Designing a minibinder against a PqqD family protein

The target is a PqqD family protein from the gut bacterium Faecalibacterium prausnitzii, and the sequence used here may be one domain of it. The binding site spreads across its strands, the adjoining loops and parts of its helices.

Target sequence: MYRLSQDVIVKQRGGIYFGLNMKTGTTYEMNESQFDIVSFFKNDYHSKDELLTYLTSIYDVTSKEIEAEVDFTLNESVSVGLLIEKIAN

Starting binder, 72 residues: NHGPSILVINPTPEELSYILQFIKLDDYYREYGDGVSQADRDRLNELQEKIKERFKKYAALRRERELLERNQ

The two are predicted to dock like this:
């Protein structure tokens, strides 16, 4: 289970995609794919499977085609403080 | 392998100031839509371009550093 850090706000406009940690000032520049993944978790905890279901619903792709990019982005996002990981039951 | 990594930036106080102004004005724009003045839309576009240029510079510096490390 993952959630966007409650200290981070995310924004996109005109081809820029970023997050800002309001407590530290740290800024995260992202591409569109990274932004779509991170933004999915904006308001609540969700699983990776929920994310894959969402992404495959809005893009003409399979979970298998995108799973490696999703895994990398989730792990990187937790590492840099964009997302918080919680162990799910 | 998976495209470029997320660019982590610690902005200067000046950069943080206009990033915060952008965020506030974009929130206003998204709330009021057609009610947003042309002056505010123009300012939002100006702030967007400033942010874009700074991100471009940070990405270029990271890319140059990565190339130097690969060539060692």
């Amino acid at each position: 289970m993952y959630r966007l850090s409650q200290d981070v706000i995310v924004k996109q406009r005109g081809g820029i995609y970023f997050g800002l940690n309001m407590k530290t000032g740290t800024t995260y520049e992202m591409n569109e794919s990274q932004f779509d993944i991170v933004s999915f978790f904006k308001n609540d905890y969700h699983s990776k499977d929920e994310l894959l279901t969402y992404l495959t619903s809005i893009y003409d792709v399979t979970s298998k085609e995108i799973e490696a990019e999703v895994d990398f982005t989730l792990n990187e996002s937790v590492s840099v403080g964009l997302l918080i990981e919680k162990i799910a039951n | 392998n998976h495209g470029p990594s997320i660019l982590v930036i610690n902005p200067t106080p000046e950069e943080l100031s206009y990033i915060l102004q952008f965020i506030k004005l974009d929130d206003y724009y998204r709330e009021y839509g057609d009610g947003v003045s042309q002056a505010d839309r123009d300012r939002l576009n100006e702030l967007q371009e400033k942010i874009k240029e700074r991100f471009k510079k940070y990405a270029a510096l990271r890319r140059e550093r990565e190339l130097l490390e690969r060539n060692q």

The binder lays a short strand along the target's Thr27 and Glu29. Just before that strand, a loop reaches toward the target's helices, while the binder's own two helices cover the target's strands around Lys11, Arg13, Ile16, Phe18 and Leu20. All structures and outcomes here come from computation, and none has been measured. Each variant is built on and compared with the current lead, which at first is the starting design.

Pro4Gln, Ile23Leu and Asp26Gln together: keep or toss?

Result: Toss; predicted binding worsens. The binder's Pro4 has a backbone hydrogen bond to the target's Gln34, whereas Gln4 only grazes that area. In the binder's first helix, Leu23 still rests against the target's Ile9, Lys11 and Phe18 but loses target Leu20. Binder position 26 trades a salt bridge with the target's Lys11 for a hydrogen bond to the backbone of Gln12. Nearby hydrophobic packing also thins. Any of these losses could matter, and this variant cannot separate them.

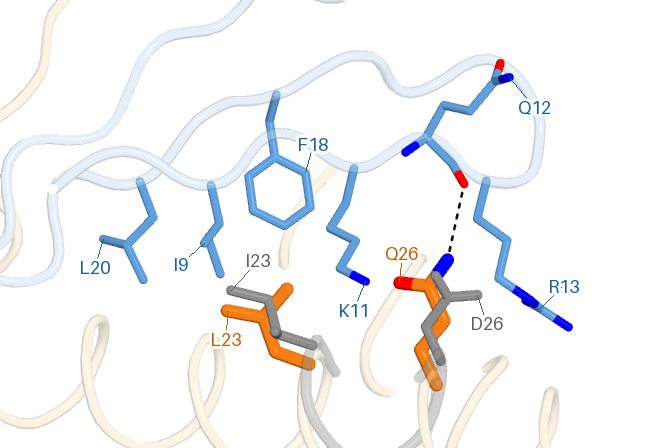
Ile23Leu and Asp26Gln, with old side chains in gray, new ones in orange, and target residues including Lys11, Gln12, Phe18 and Leu20 in blue. The close-ups each come from a single predicted structure, whose polar contacts are dashed; the text counts only contacts that most of the models share.

Does Ile6Lys improve binding, or is it a liability?

Result: It is a severe liability in the prediction. Ile6, in the loop before the binder's strand, nestles among the target's Tyr28, Met30, Gln34, Glu76 and Leu82, and its backbone hydrogen bonds to Glu76. With lysine, the binder cannot be placed reliably, so the new contacts are unknown. A likely reason is the cost of burying a charge among largely nonpolar side chains, even with a glutamate nearby.

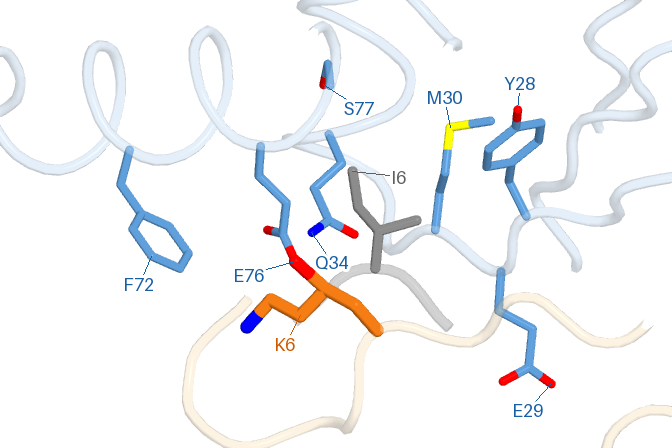
Ile6Lys with target residues including Tyr28, Met30, Gln34 and Glu76.

Would the Arg65Lys variant be preferred over the current lead for engaging the target?

Result: Yes, it is predicted to bind better, and it becomes the current lead. Position 65 lies in the binder's second helix, where neither arginine nor lysine makes lasting contact with the target. The positive charge is preserved, and the contacts do not explain the gain.

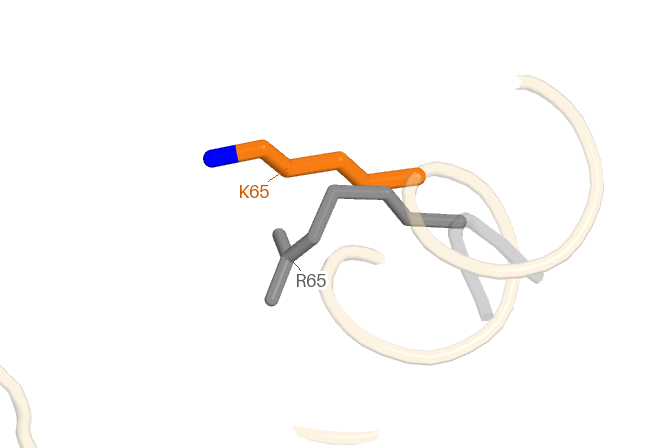
Arg65Lys, with no target residue close enough to draw.

Consider Leu7Asp for the binder. Is it worth it?

Result: Probably not; binding is predicted to fall sharply. Leu7, on the binder's strand, forms a backbone hydrogen bond with the target's Glu29 and also lies against that residue. Aspartate preserves the bond but replaces the packing with a negative charge beside the glutamate. Repulsion and lost packing plausibly outweigh the new hydrogen bonds that appear at the target's Thr27.

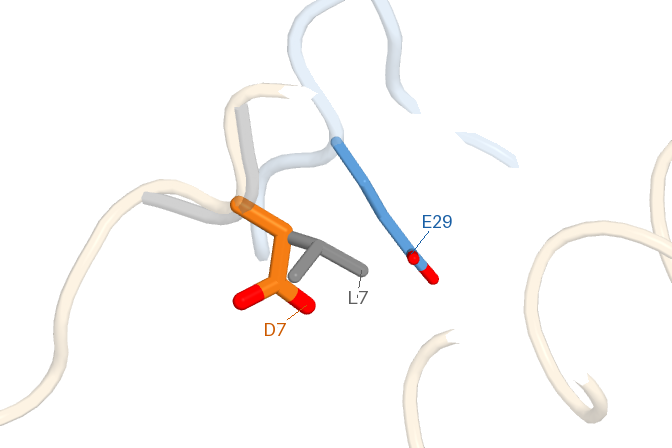
Leu7Asp beside the target's Glu29.

Pro4Ala, Leu7Glu and Leu16His together: keep or toss?

Result: Toss; computed binding is far worse. The binder's Ala4 retains the backbone hydrogen bond to the target's Gln34. Its Glu7 keeps both strand pairing and packing with the target's Glu29, though it brings an acidic side chain to an acidic partner. In the binder's first helix, Leu16 sits against the target's Leu20 and Gly25, which the more polar histidine hardly reaches. Positions 7 and 16 are both reasonable suspects, but neither substitution is tested alone.

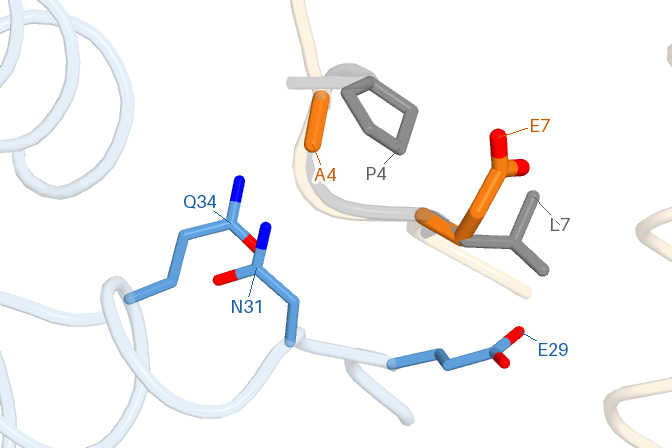
Leu7Glu and Pro4Ala with the target's Glu29, Asn31 and Gln34.

Does Arg70Lys help binding, or is it a liability?

Result: It is a predicted liability, so the current lead stands. Position 70 is near the end of the binder's second helix, and neither side chain steadily touches the target. The same exchange is favored at position 65, and the contacts offer no reason for the difference.

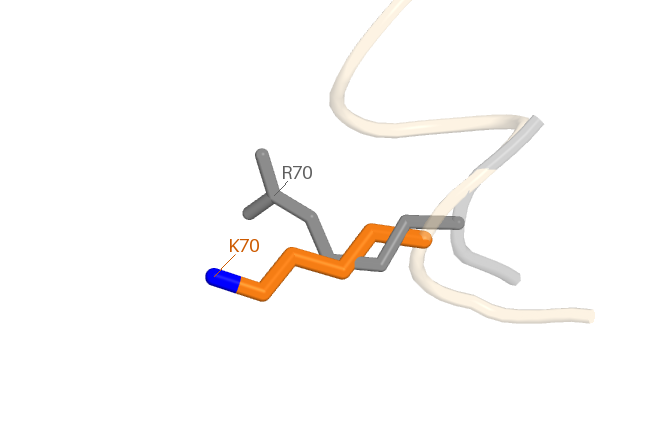
Arg70Lys, with the old binder laid onto the new pose and no target residue near enough to draw.

Would Asp27Trp be preferred over the current lead?

Result: No, the current lead is expected to bind better. Asp27, in the binder's first helix, forms a salt bridge with the target's Lys11. Tryptophan gives up that pairing and, for all its size, finds no stable contact in return. The binder's Leu16 also loses its packing against the target. The missing charge pair is the most direct explanation, though perhaps not the whole one.

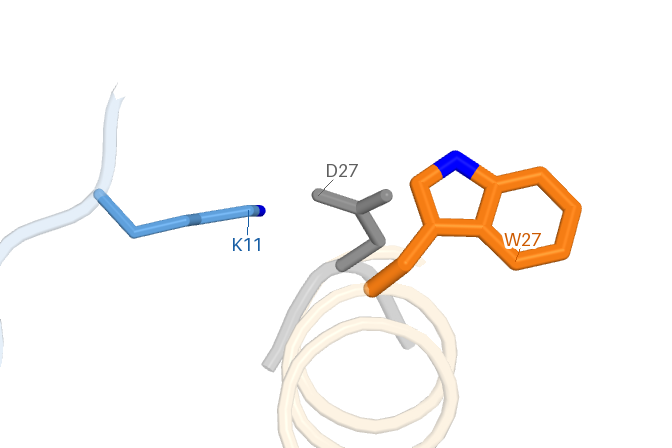
Asp27Trp with the target's Lys11.

Suppose the binder takes Leu7Met, Ile9Arg and Leu44Lys at once. Is that worth it?

Result: Probably not; a large fall in binding is predicted. In the current lead, Leu7 and Ile9 pair with and lean against the target's Glu29 and Thr27, respectively, while the binder's Leu44 lies against the target's Arg13. The variant yields no trustworthy arrangement of the complex. Turning hydrophobic contact residues into positive ones, including one beside an arginine, may be responsible, but no single substitution can be blamed.

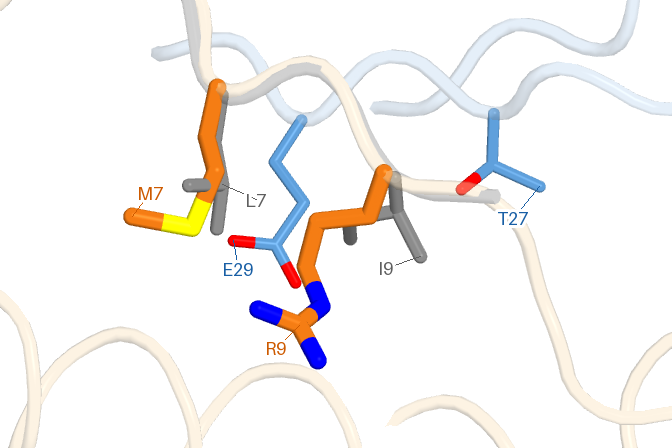
Ile9Arg and Leu7Met with the target's Thr27 and Glu29.

Ile6Thr: keep or toss, as far as binding goes?

Result: Toss; modelled binding worsens greatly. Threonine is branched like isoleucine but smaller and polar. It touches the target's Tyr28 and Val80 and hydrogen bonds to Gln34 and Glu76, yet loses isoleucine's packing with Met30 and Leu82. This suggests that hydrogen bonds, which must compete with water, do not repay the loss of nonpolar bulk in this pocket.

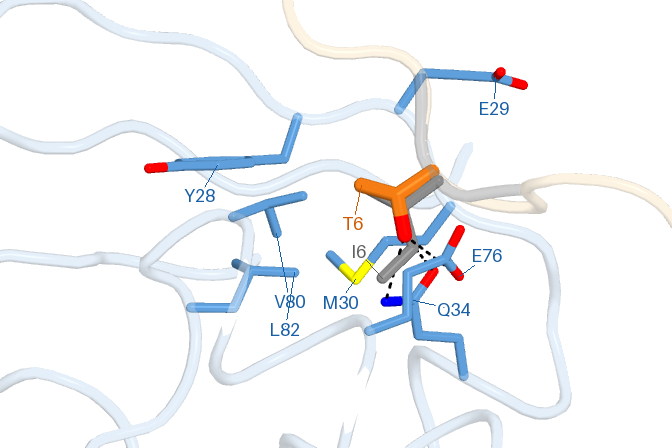
Ile6Thr with target residues including Tyr28, Met30, Gln34, Glu76, Val80 and Leu82.

Does Leu44Phe improve binding, or does it hurt?

Result: It is predicted to hurt badly. Both side chains, in the binder's second helix, rest against the target's Arg13. Elsewhere, the binder's Phe22 loses contact with that arginine, its Arg30 brings a like charge close to it, and its Ile19 leaves the target's Phe18. The bulkier ring may keep its own contact at the expense of those around it.

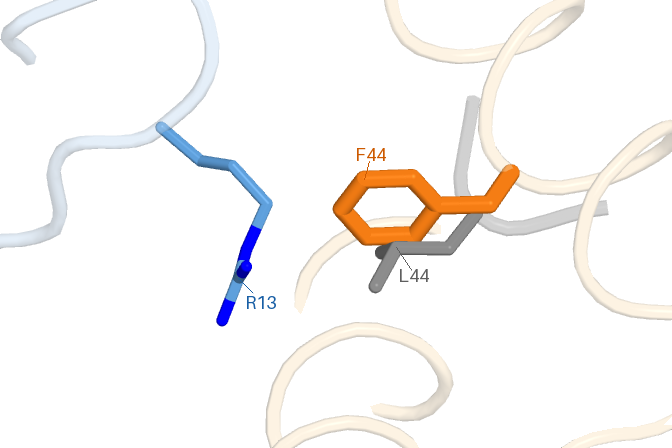
Leu44Phe beside the target's Arg13.

Would a variant with Gly35Arg, Asn45Asp and Arg70Lys be preferred over the current lead?

Result: Yes, its computed binding is better, and all three substitutions join Arg65Lys in the current lead. In the binder's second helix, Asn45 hydrogen bonds to the target's Arg13, and the similarly sized aspartate turns this into a salt bridge. Binder position 35, in a loop, and position 70 have no persistent target contact before or after. The new charge pair is an appealing explanation, especially as Arg70Lys alone fares worse, but Asn45Asp is not isolated and cannot take the credit.

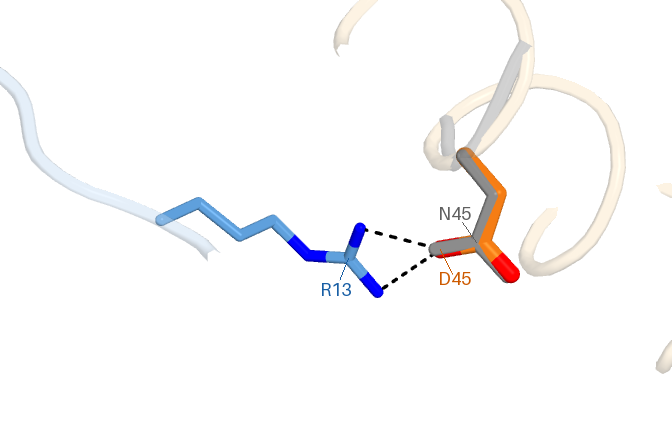
Asn45Asp beside the target's Arg13.

Is Glu14Lys worth making in the binder?

Result: Not for binding; essentially no change is expected, and the current lead keeps Glu14. This position in the first helix has no regular partner on the target with either side chain, which may be why even a charge reversal is tolerated.

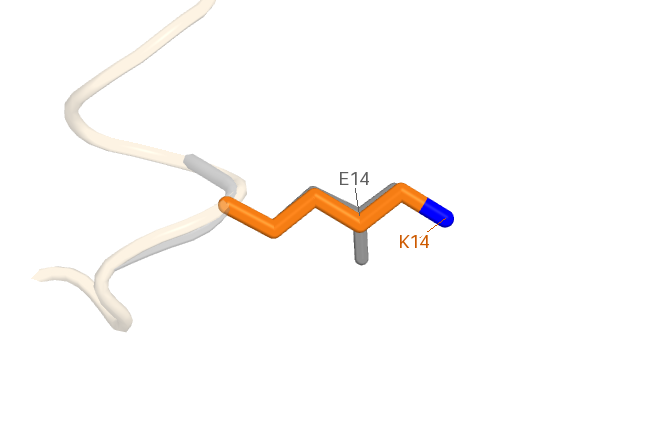
Glu14Lys, with no target residue within drawing range.

Ile23Leu on its own: keep or toss?

Result: Toss; predicted binding drops steeply. In the current lead, Ile23 fits against the target's Lys11, Phe18 and Leu20. Leucine keeps the first two and reaches the target's Ile9, but loses Leu20, as it does in the earlier combined variant. Packing against the target's Thr27 also falls away, while new polar contacts appear. Since leucine and isoleucine are isomers, the position of the branch seems to matter here beyond hydrophobicity alone.

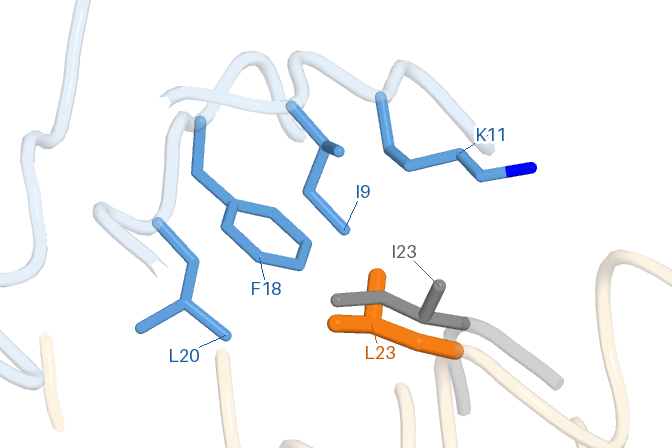
Ile23Leu with the target's Ile9, Lys11, Phe18 and Leu20.

Is Ile6Ser an improvement for binding, or a liability?

Result: It is computed to be a major liability. The current lead's Ile6 touches the target's Tyr28, Met30, Gln34, Glu76, Ser77 and Leu82. Serine retains only Tyr28, and the hydrogen bonds from binder positions 5 and 6 to the target's Glu76 disappear. Taken with lysine and threonine, this points to a pocket that needs a substantial, uncharged, hydrophobic side chain.

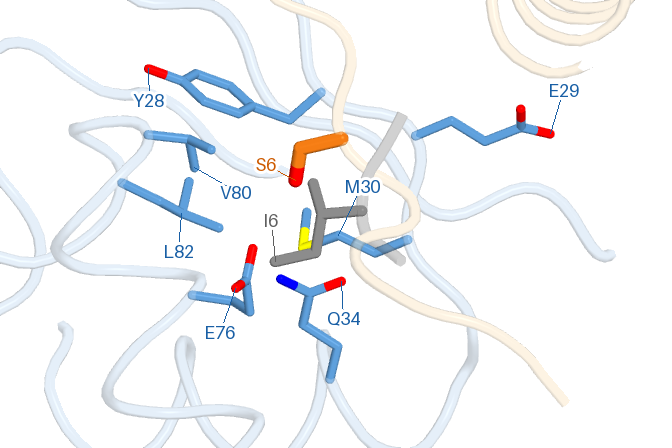
Ile6Ser with target residues including Tyr28, Met30, Gln34, Glu76 and Leu82.

Would Ile19Leu be preferred over the current lead for engaging the target?

Result: No; the two are predicted to bind about equally, so Ile19 stays. From the binder's first helix, leucine maintains the contact with the target's Phe18 and adds one with Thr27, while the binder's Asn10 loses its hydrogen bond to the target's Thr26. These changes may offset each other. Position 19 appears less particular about branching than position 23.

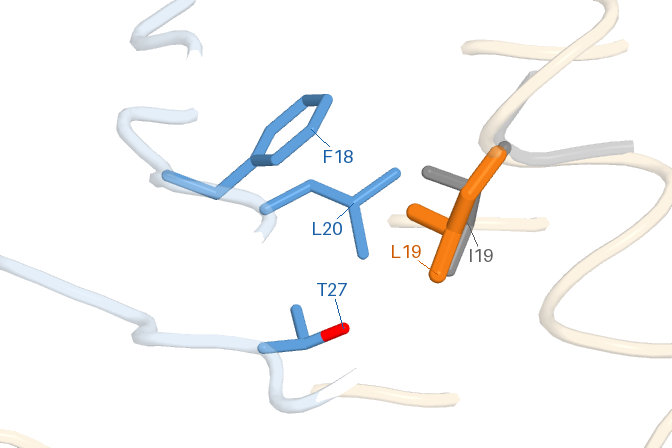
Ile19Leu with the target's Phe18, Leu20 and Thr27.

Consider Arg54Ile for the binder. Is it worth it?

Result: Probably, yes. A gain in binding is predicted, and the variant becomes the current lead. Neither residue at this position in the second helix holds a contact with the target. However, the binder's Leu16 now settles against the target's Gly25, and its Ile19 against the target's Thr27. Isoleucine may help indirectly by adjusting how the helices sit, though the contacts do not establish this.

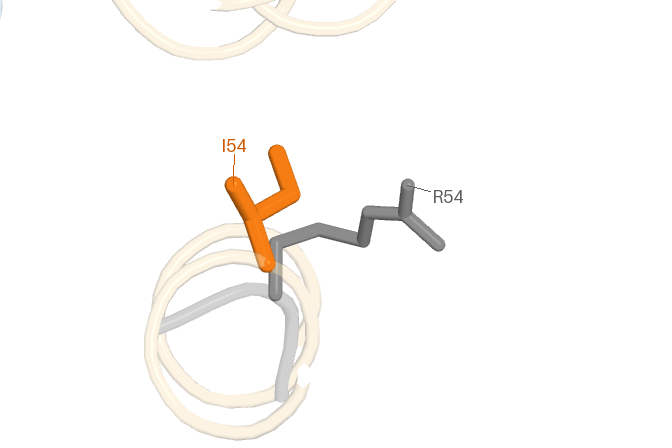
Arg54Ile, with no target residue close enough to show.

The best design overall carries Gly35Arg, Asn45Asp, Arg54Ile, Arg65Lys and Arg70Lys. It is predicted to bind far better than the starting design, and its interface is modelled with confidence.

Final binder: NHGPSILVINPTPEELSYILQFIKLDDYYREYGDRVSQADRDRLDELQEKIKEIFKKYAALRREKELLEKNQ

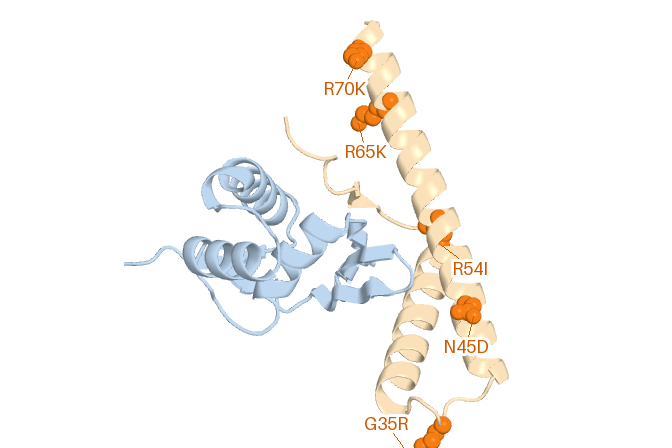
The whole final complex, with the target in pale blue, the binder in pale orange, and side chains that differ from the start as orange spheres.

For this target, the predictions favor well-fitted hydrophobic side chains around a paired strand. They favor isoleucine at binder position 6, in the pocket lined by the target's Tyr28, Met30 and Leu82, and at position 23, against the target's Phe18 and Leu20. The binder's Leu7 and Ile9 carry the strand pairing with the target's Glu29 and Thr27, although position 9 is never varied alone. Binder position 19 accepts either isoleucine or leucine, while position 44 does much better with leucine than with phenylalanine.

Around that core, the favored design sets acidic residues against the target's positive charges: Asp26 and Asp27 face Lys11, and Asp45 faces Arg13, with only Asp27 tested by itself. Positions without direct contact, such as 54 and 65, can shift predicted binding too, but offer no clear chemical rule. The predictions argue against a charged or small polar residue at binder position 6, an acid at 7 beside the target's Glu29, altered branching at 23, and trading the salt bridge at 27 for bulk.